The target was a sequence from Fusobacterium annotated as a methionine ABC transporter ATP-binding protein, possibly just one domain of it. Its site combined helices bearing aromatic and charged side chains with neighbouring strands and loops. The binder was a largely helical minibinder of 84 residues.

Target sequence: MKEKDFIKVYKEERNLKNLKEAQHRISTFWETVEEILQEDKKLVFKGWGIFEIKPVRAREYCDPRIKKIKKTLPKNKLVFRQGKILKENINVD

Starting binder: MSRRRRRRGIRRMMAEFGLKSEEEVEDKLESMADYLFDIAVRAYLEERGISYREYEDMSYSERQRLLAMALQSAFGIDFEFEDD

Here is the predicted structure of the unmutated complex.
């Protein structure tokens, strides 16, 4: 699906006021992810995987809806999970 | 770095959600990802005619690959895999 359609689905599933709010949340999400990865190199999404950035200078073909995620995003390490609330939520100690 | 907008996303997250630390920001991102990634995966499955039950029965490696393709499709983000 294209990002425009994704924004519409996200707005409706999250019960947001309008598409502009949905777009803002999605944009802020990826901007923040990029910022943390640039500084900490790793970000854990429990149930989905681990985002880790590697310095790859050859890839910048991508025109961004977010604009700052042009560089290679990190390798995922799959921890395990399906797409719902995790019953065994791997609580970080 | 000459990027004057350092930590703009982090500051926005803190202000908009009442968060007080980067650790809380990371927790909030994880919560948001549950919805964003789930939507992306479901849309990807529908486009390929794969049921959600079939997805749940896949191996971890297959589901991780699917997530990466779903995010690339929705947001244009390229991932490299680390095989487990």
């Amino acid at each position: 699906m294209k990002e425009k359609d994704f924004i519409k689905v996200y707005k409706e599933e999250r019960n947001l006021k309008n598409l502009k709010e949905a777009q803002h949340r999605i944009s802020t999400f990826w901007e923040t992810v990029e910022e943390i990865l640039q500084e900490d190199k790793k970000l854990v999404f429990k149930g989905w995987g681990i985002f880790e950035i590697k310095p790859v200078r050859a890839r910048e073909y991508c025109d961004p809806r977010i604009k700052k995620i042009k560089k290679t995003l990190p390798k995922n390490k799959l921890v395990f999970r399906q797409g719902k609330i995790l019953k065994e939520n791997i609580n970080v100690d | 770095m000459s990027r004057r907008r350092r930590r703009r996303g982090i500051r926005r997250m803190m202000a908009e959600f009442g968060l007080k630390s980067e650790e809380e920001v990371e927790d909030k991102l994880e919560s948001m990802a549950d919805y964003l990634f789930d939507i992306a995966v479901r849309a990807y499955l529908e486009e390929r005619g794969i049921s959600y039950r079939e997805y749940e029965d896949m191996s971890y490696s297959e589901r991780q690959r699917l997530l990466a393709m779903a995010l690339q499709s929705a947001f244009g983000i390229d991932f490299e895999f680390e095989d487990d």

All structures and binding outcomes here came from computation, not experiment. Replacements always refer to the binder, and the residues they touched belong to the target. Each mutant was compared with the parent sequence, the best design up to that point.

The first mutant was G9A/R63K/E82Q. G9 had made backbone hydrogen bonds to target T32 and E35, E82 a salt bridge to K77, and R63 no lasting contact. Predicted binding was about unchanged. A9 packed against T32 and E35, while Q82 hydrogen-bonded to K54 and lay against V79 and R81, perhaps offsetting the lost bonds.

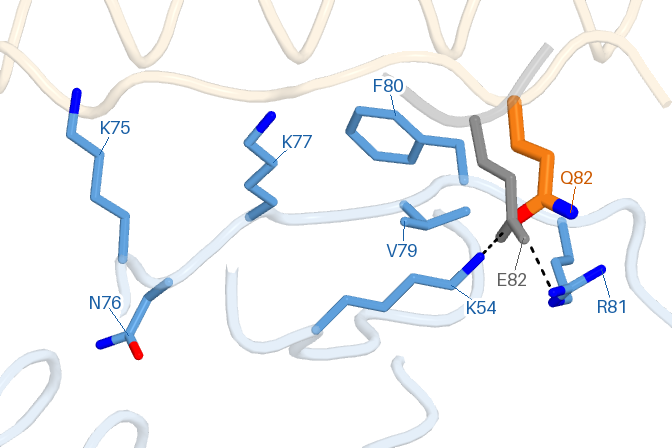
E82Q near target K54, K77, V79 and R81, with the old side chain gray, the new one orange and target residues blue. The close-ups each come from a single predicted structure, whose polar contacts are dashed; some don't hold up in repeat predictions, and the text doesn't count them.

In L36H/E56L/Y60P/F75M, L36 had rested against target F6, Y10, I26 and F29, F75 against E3, F6, I26 and W30, and Y60 against F80; E56 had no steady partner. The mutant was inferior by the score. H36 kept only Y10 and F29, M75 only F6 and I26, and P60 hardly reached the target. Polar histidine and thinner packing probably suited this aromatic surface poorly.

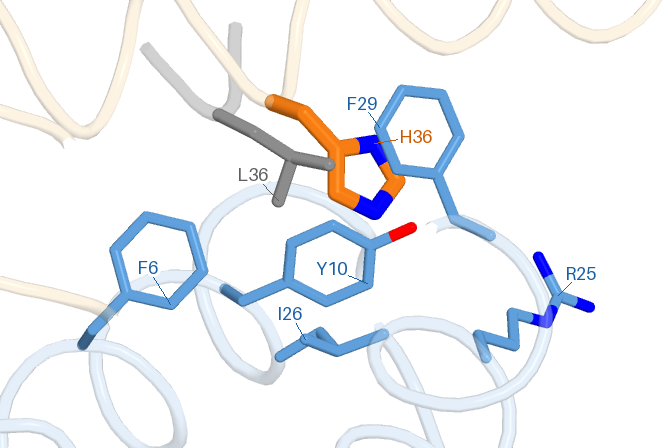
L36H beside target F6, Y10, I26 and F29.

R7E/R8K/Y55F/D78E altered R7, salt-bridged to target E39, and R8, which had a backbone hydrogen bond to E35. Y55 had grazed W48, and D78 was free. The set was predicted to impair binding. The pose shifted, both bonds disappeared, and the new residues made little contact. Reversing a charge beside an acidic patch may have contributed.

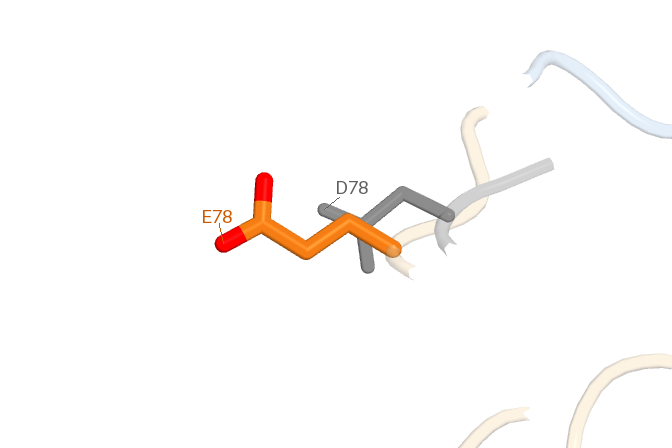
D78E, with the old binder overlaid on the new pose and no target residue near enough to draw.

Next came R5D/L29H/L71I/F79T. L29 had packed against target F29, T32 and V33, L71 against W30, and F79 against F51 and N76, while R5 had no stable contact. Predicted binding was far weaker. In a shifted pose, H29 lost its partners, T79 only brushed the target and I71 moved to F80. Making two hydrophobic anchors polar was a likely cause.

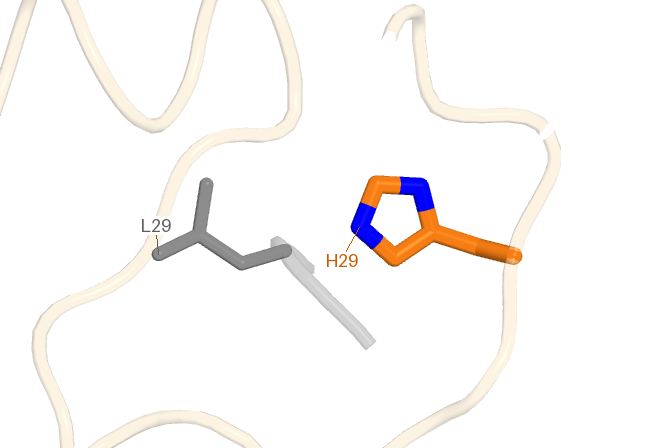
L29H, with the old binder overlaid on the new pose and no target residue in drawing range.

E26F/Y60R/L67F/G76E replaced E26, which lay against target L43 near the like-charged D40, along with Y60 on F80, L67 on W48 and the unengaged G76. It was predicted to destabilize the complex. The pose moved, though F26 added I36, F67 added F80, and R60 bonded to the backbone of Q82 and G83. E76 sat near target E3, where repulsion may have counted against it.

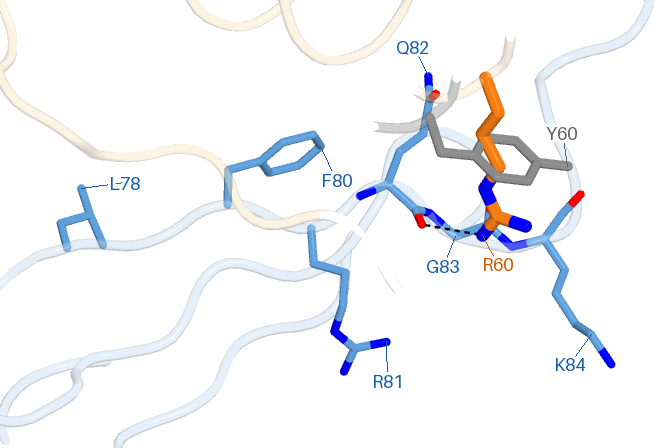
Y60R near target F80, Q82 and G83.

E26A/Y35I/I39M/D78N changed E26 and D78 again, plus Y35, hydrogen-bonded to target R14, and I39, nestled among F6, V9, Y10 and E13. Predicted binding was weaker. M39 kept those neighbours, but A26 lost contact, I35 could only pack against Y10 and R14, and binder R42 lost its bridge to E13. Reduced polar pairing was one possible explanation.

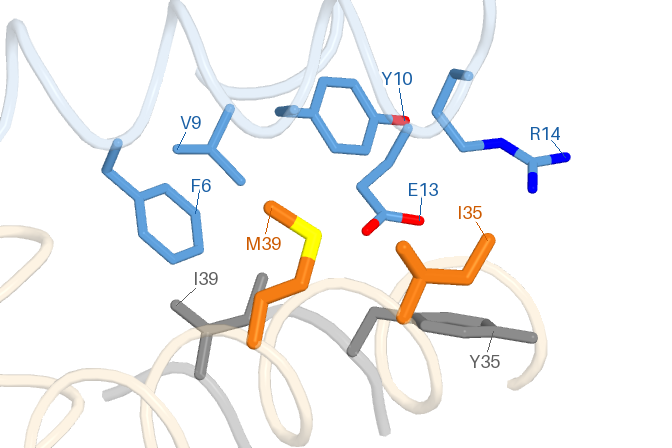
I39M and Y35I against target F6, V9, Y10, E13 and R14.

With R7Y/E80V/D84K, the old contacts were R7's bridge to target E39 and E80's packing on K75; D84 had none. The score stayed roughly level. Y7 only skimmed E35 and E39, while V80 packed on K77 and paired backbones with L78. The bridge therefore seemed dispensable, or was compensated.

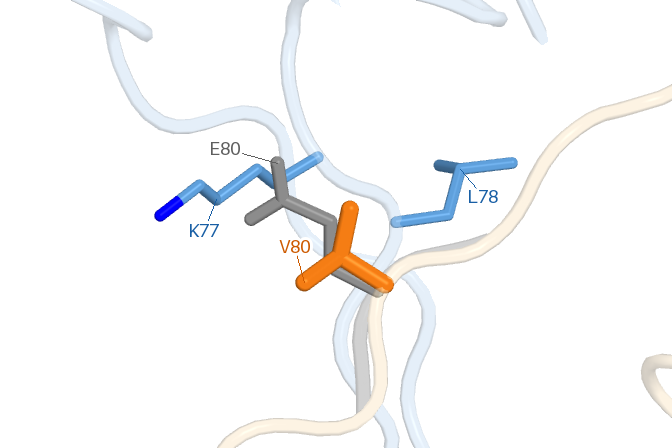
E80V beside target K77 and L78, with the old binder overlaid on the new pose.

M13Y/Y35P/R63N/E80D involved M13, which had covered target T28 and T32, Y35 at R14, E80 at K75 and the free R63. It was predicted to impair binding. D80 gained backbone bonds to L78 and F80, but Y13 retained only T28, and P35 touched R14 without a hydrogen bond. Proline may also have strained the binder's second helix.

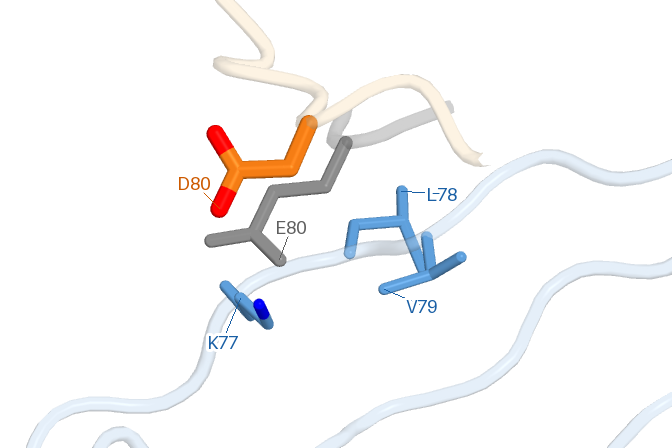
E80D alongside target K77, L78 and V79.

In A74V/E82Q/D84M, A74 had only grazed target M1, K2, E3 and F6, E82 had bridged to K77, and D84 was unpaired. Predicted binding was stronger, and this became the parent sequence. V74 packed against M1 and F6, Q82 lay on V79, and M84 brushed target Q82. Valine plausibly filled a hydrophobic gap, though its effect was not isolated.

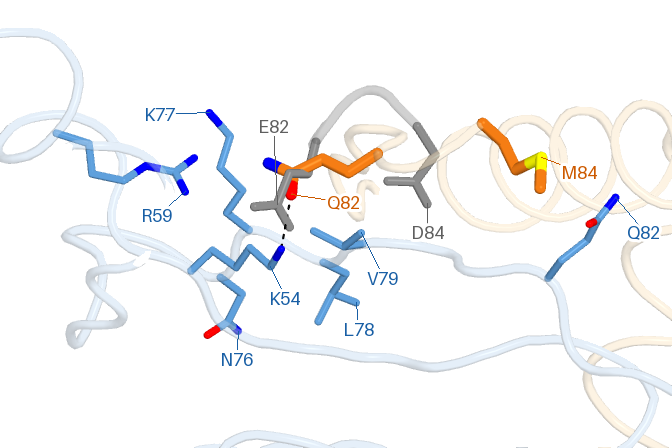
E82Q and D84M near target K77, V79 and Q82.

G9L/I10F/E22K/L71E acted on G9 and I10, whose backbones had both bonded to target E35, on E22 near E39 and D40, and on L71 against W30. The mutant was greatly inferior by the score. No reliable pose emerged, so contacts could not explain it. Bulk at the close helix contact and a charge beside tryptophan were both suspects.

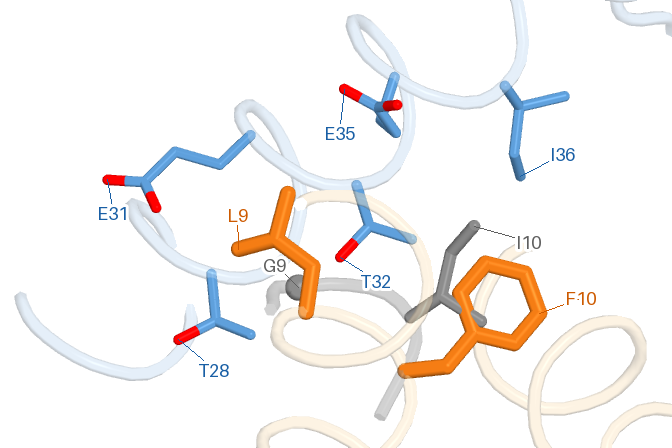
G9L and I10F near target T32, E35 and I36.

V25Y/L36M/L71M/D83P followed. V25 had brushed target T32 and I36, L36 had packed on F6, Y10 and F29, L71 on W30, and D83 on nothing. Predicted binding was much weaker. M36 added I26 and W30, yet M71 left W30 for F51 and F80, Y25 found no partner, and the binder's first helix lost bonds to E31 and T32. Larger side chains may have disturbed the fit.

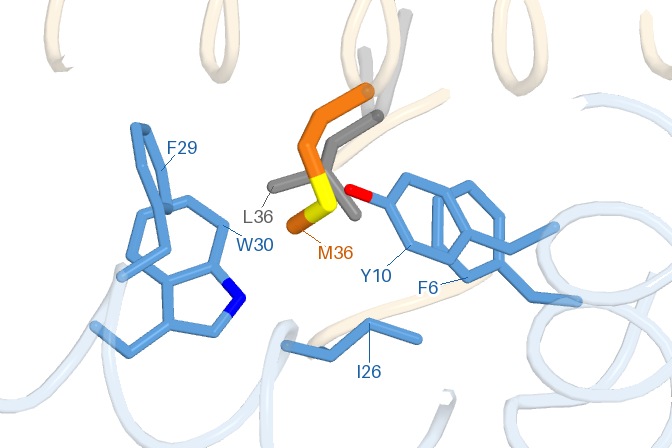
L36M among target F6, Y10, I26, F29 and W30.

For Y35D/L36I/Y60F/F79L, Y35 had leaned on target R14, L36 on F6, Y10 and F29, Y60 on Q82 and G83, and F79 on F51, L78 and F80. Predicted binding barely moved. D35 bridged to R14, I36 preserved the aromatic contacts, and F60 reached W48, I85 and L86. L79 kept only L78, possibly cancelling those gains.

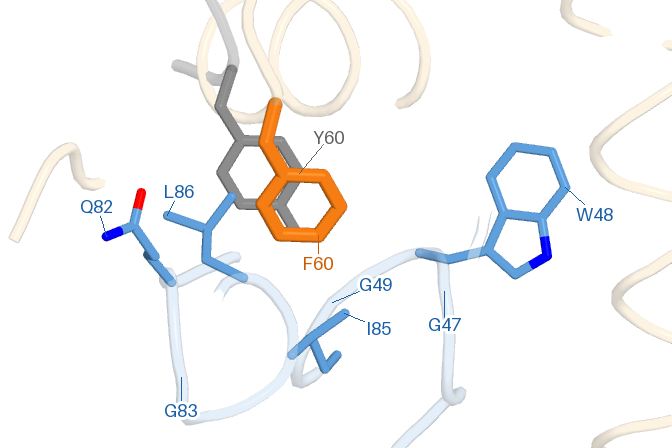
Y60F beside target W48, Q82, I85 and L86.

E30N/Y35D/D38P/M84Q changed E30, bonded to the backbone of target K46, and Y35 on R14; D38 and M84 had only skimmed W48 and Q82. It was predicted to stabilize the complex and became the parent sequence. N30 bonded to the backbone of both V44 and K46, D35 bridged to R14, and Q84 was free. P38 packed on W48 and I90, and binder V41 and Y52 also reached I90. Better polar pairing and this added hydrophobic patch probably shared the credit.

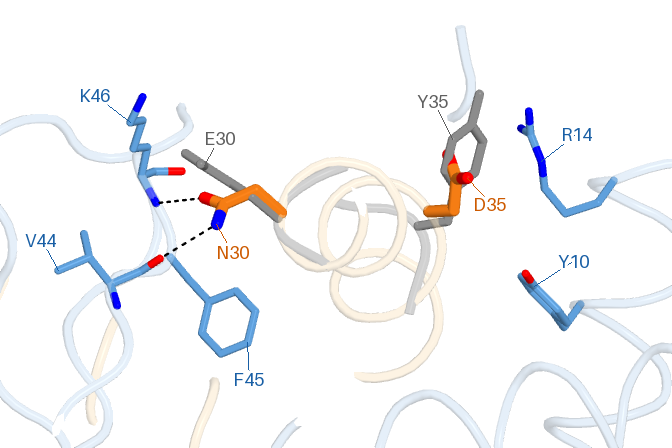
E30N and Y35D with target R14, V44, F45 and K46.

In E22N/I39V/L67H, E22 had faced target E39 and D40, I39 had touched M1, F6, V9, Y10 and E13, and L67 had rested on W48 and F80. The score was comparable. N22 exchanged like-charge proximity for a hydrogen bond to E39, V39 gave up M1 and V9 but gained R14, and H67 traded F80 for L86. These changes apparently balanced.

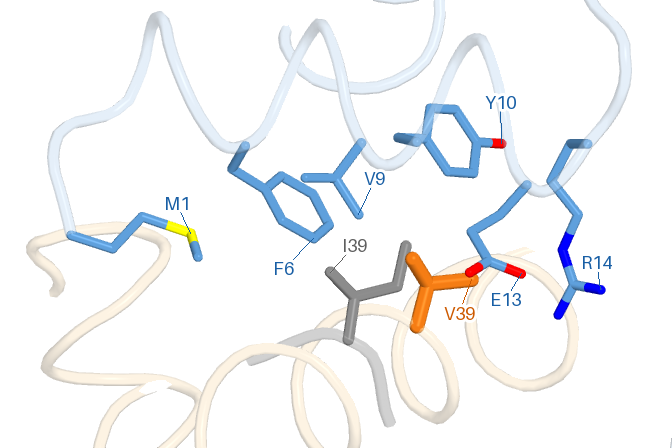
I39V near target F6, V9, Y10, E13 and R14.

E26K/L36Y/P38F/R63F replaced E26 by target L43 and D40, L36 in its aromatic pocket, P38 on W48 and I90, and R63 on L86. It was predicted to impair binding severely. K26 bridged to D40 and Y36 hydrogen-bonded to Y10, but F38 and F63 both packed only on W48, and binder N30 lost its bond to V44. Crowding by the new rings may have outweighed the added bonds.

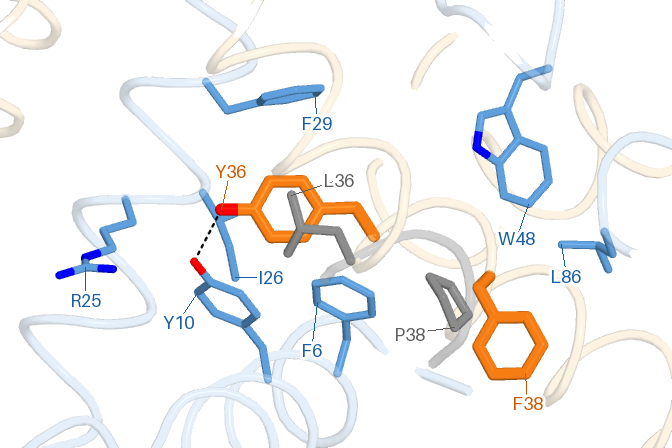
L36Y and P38F near target F6, Y10, F29 and W48.

Before E16T/E22Y/R42Y/L67F, E16 had hydrogen-bonded to target H24, R42 had linked E13 and the I90 backbone, E22 lay near E39 and D40, and L67 on W48 and F80. Predicted binding came out weaker. Y22 packed on I36 and D40, and F67 kept leucine's partners, but T16 lost contact and Y42 nearly did. The missing polar links were a plausible cause.

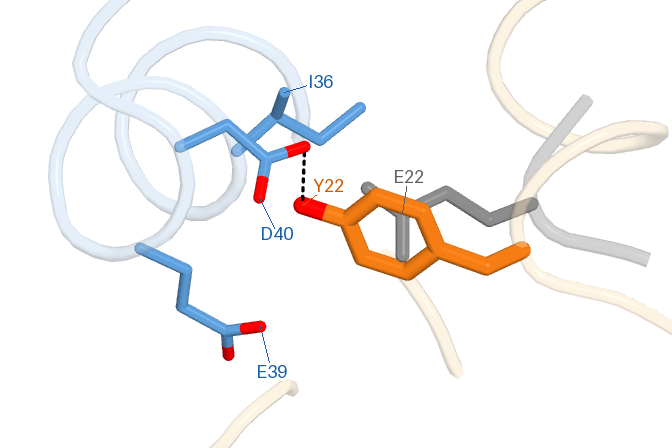
E22Y beside target I36, E39 and D40.

F37N/Y52L/I77V/Q82A altered F37, enclosed by target F29, W30, F45, W48 and F51, as well as Y52 on I90, I77 on W30 and Q82 on V79. It was predicted to destabilize the complex greatly. N37 merely grazed W48 and L52 lost I90, although V77 kept W30 and A82 paired backbones with F80. Emptying the aromatic pocket was the likeliest reason.

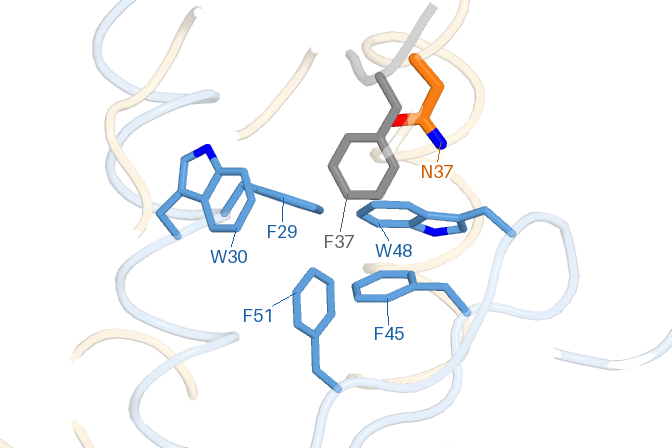
F37N among target F29, W30, F45, W48 and F51.

The best design overall came from the E30N/Y35D/D38P/M84Q mutant, which inherited A74V and E82Q. It was superior to the start by the score, with a confidently modelled interface.

Final binder: MSRRRRRRGIRRMMAEFGLKSEEEVEDKLNSMADDLFPIAVRAYLEERGISYREYEDMSYSERQRLLAMALQSVFGIDFEFQDQ

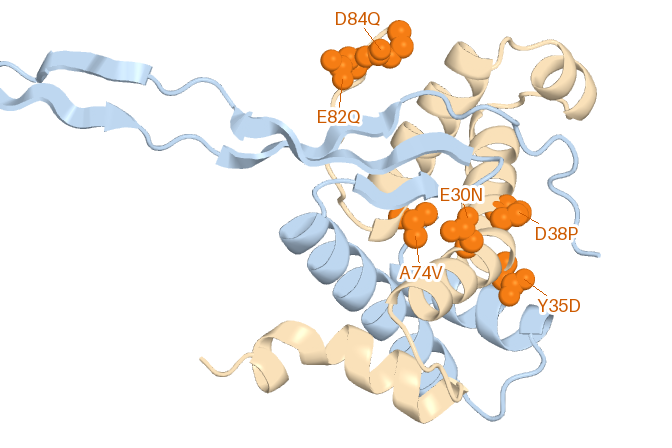
The final complex, with the target pale blue, the binder pale orange and side chains differing from the start as orange spheres.

The predictions favored a closely fitted hydrophobic core, though grouped replacements left individual contributions uncertain. On the binder, that meant phenylalanine at 37 and 75, leucine at 29 and 71, leucine or isoleucine at 36, and a branched aliphatic residue at 39, together covering target F6, Y10, F29, W30, F45 and W48. Compact V74 and P38 extended the packing to target M1 and I90.

At the rim, they favored a small binder residue at 9 against target T32 and E35, asparagine at 30 for the V44 and K46 backbone, aspartate at 35 for R14, and arginine at 42 for E13. They argued against polar residues in the core, larger side chains at 36 or 38, and proline at 35. Relieving like-charge contacts at binder 22 or 26 never came with better predicted binding, and added bonds did not rescue mutants whose core was altered in size or polarity.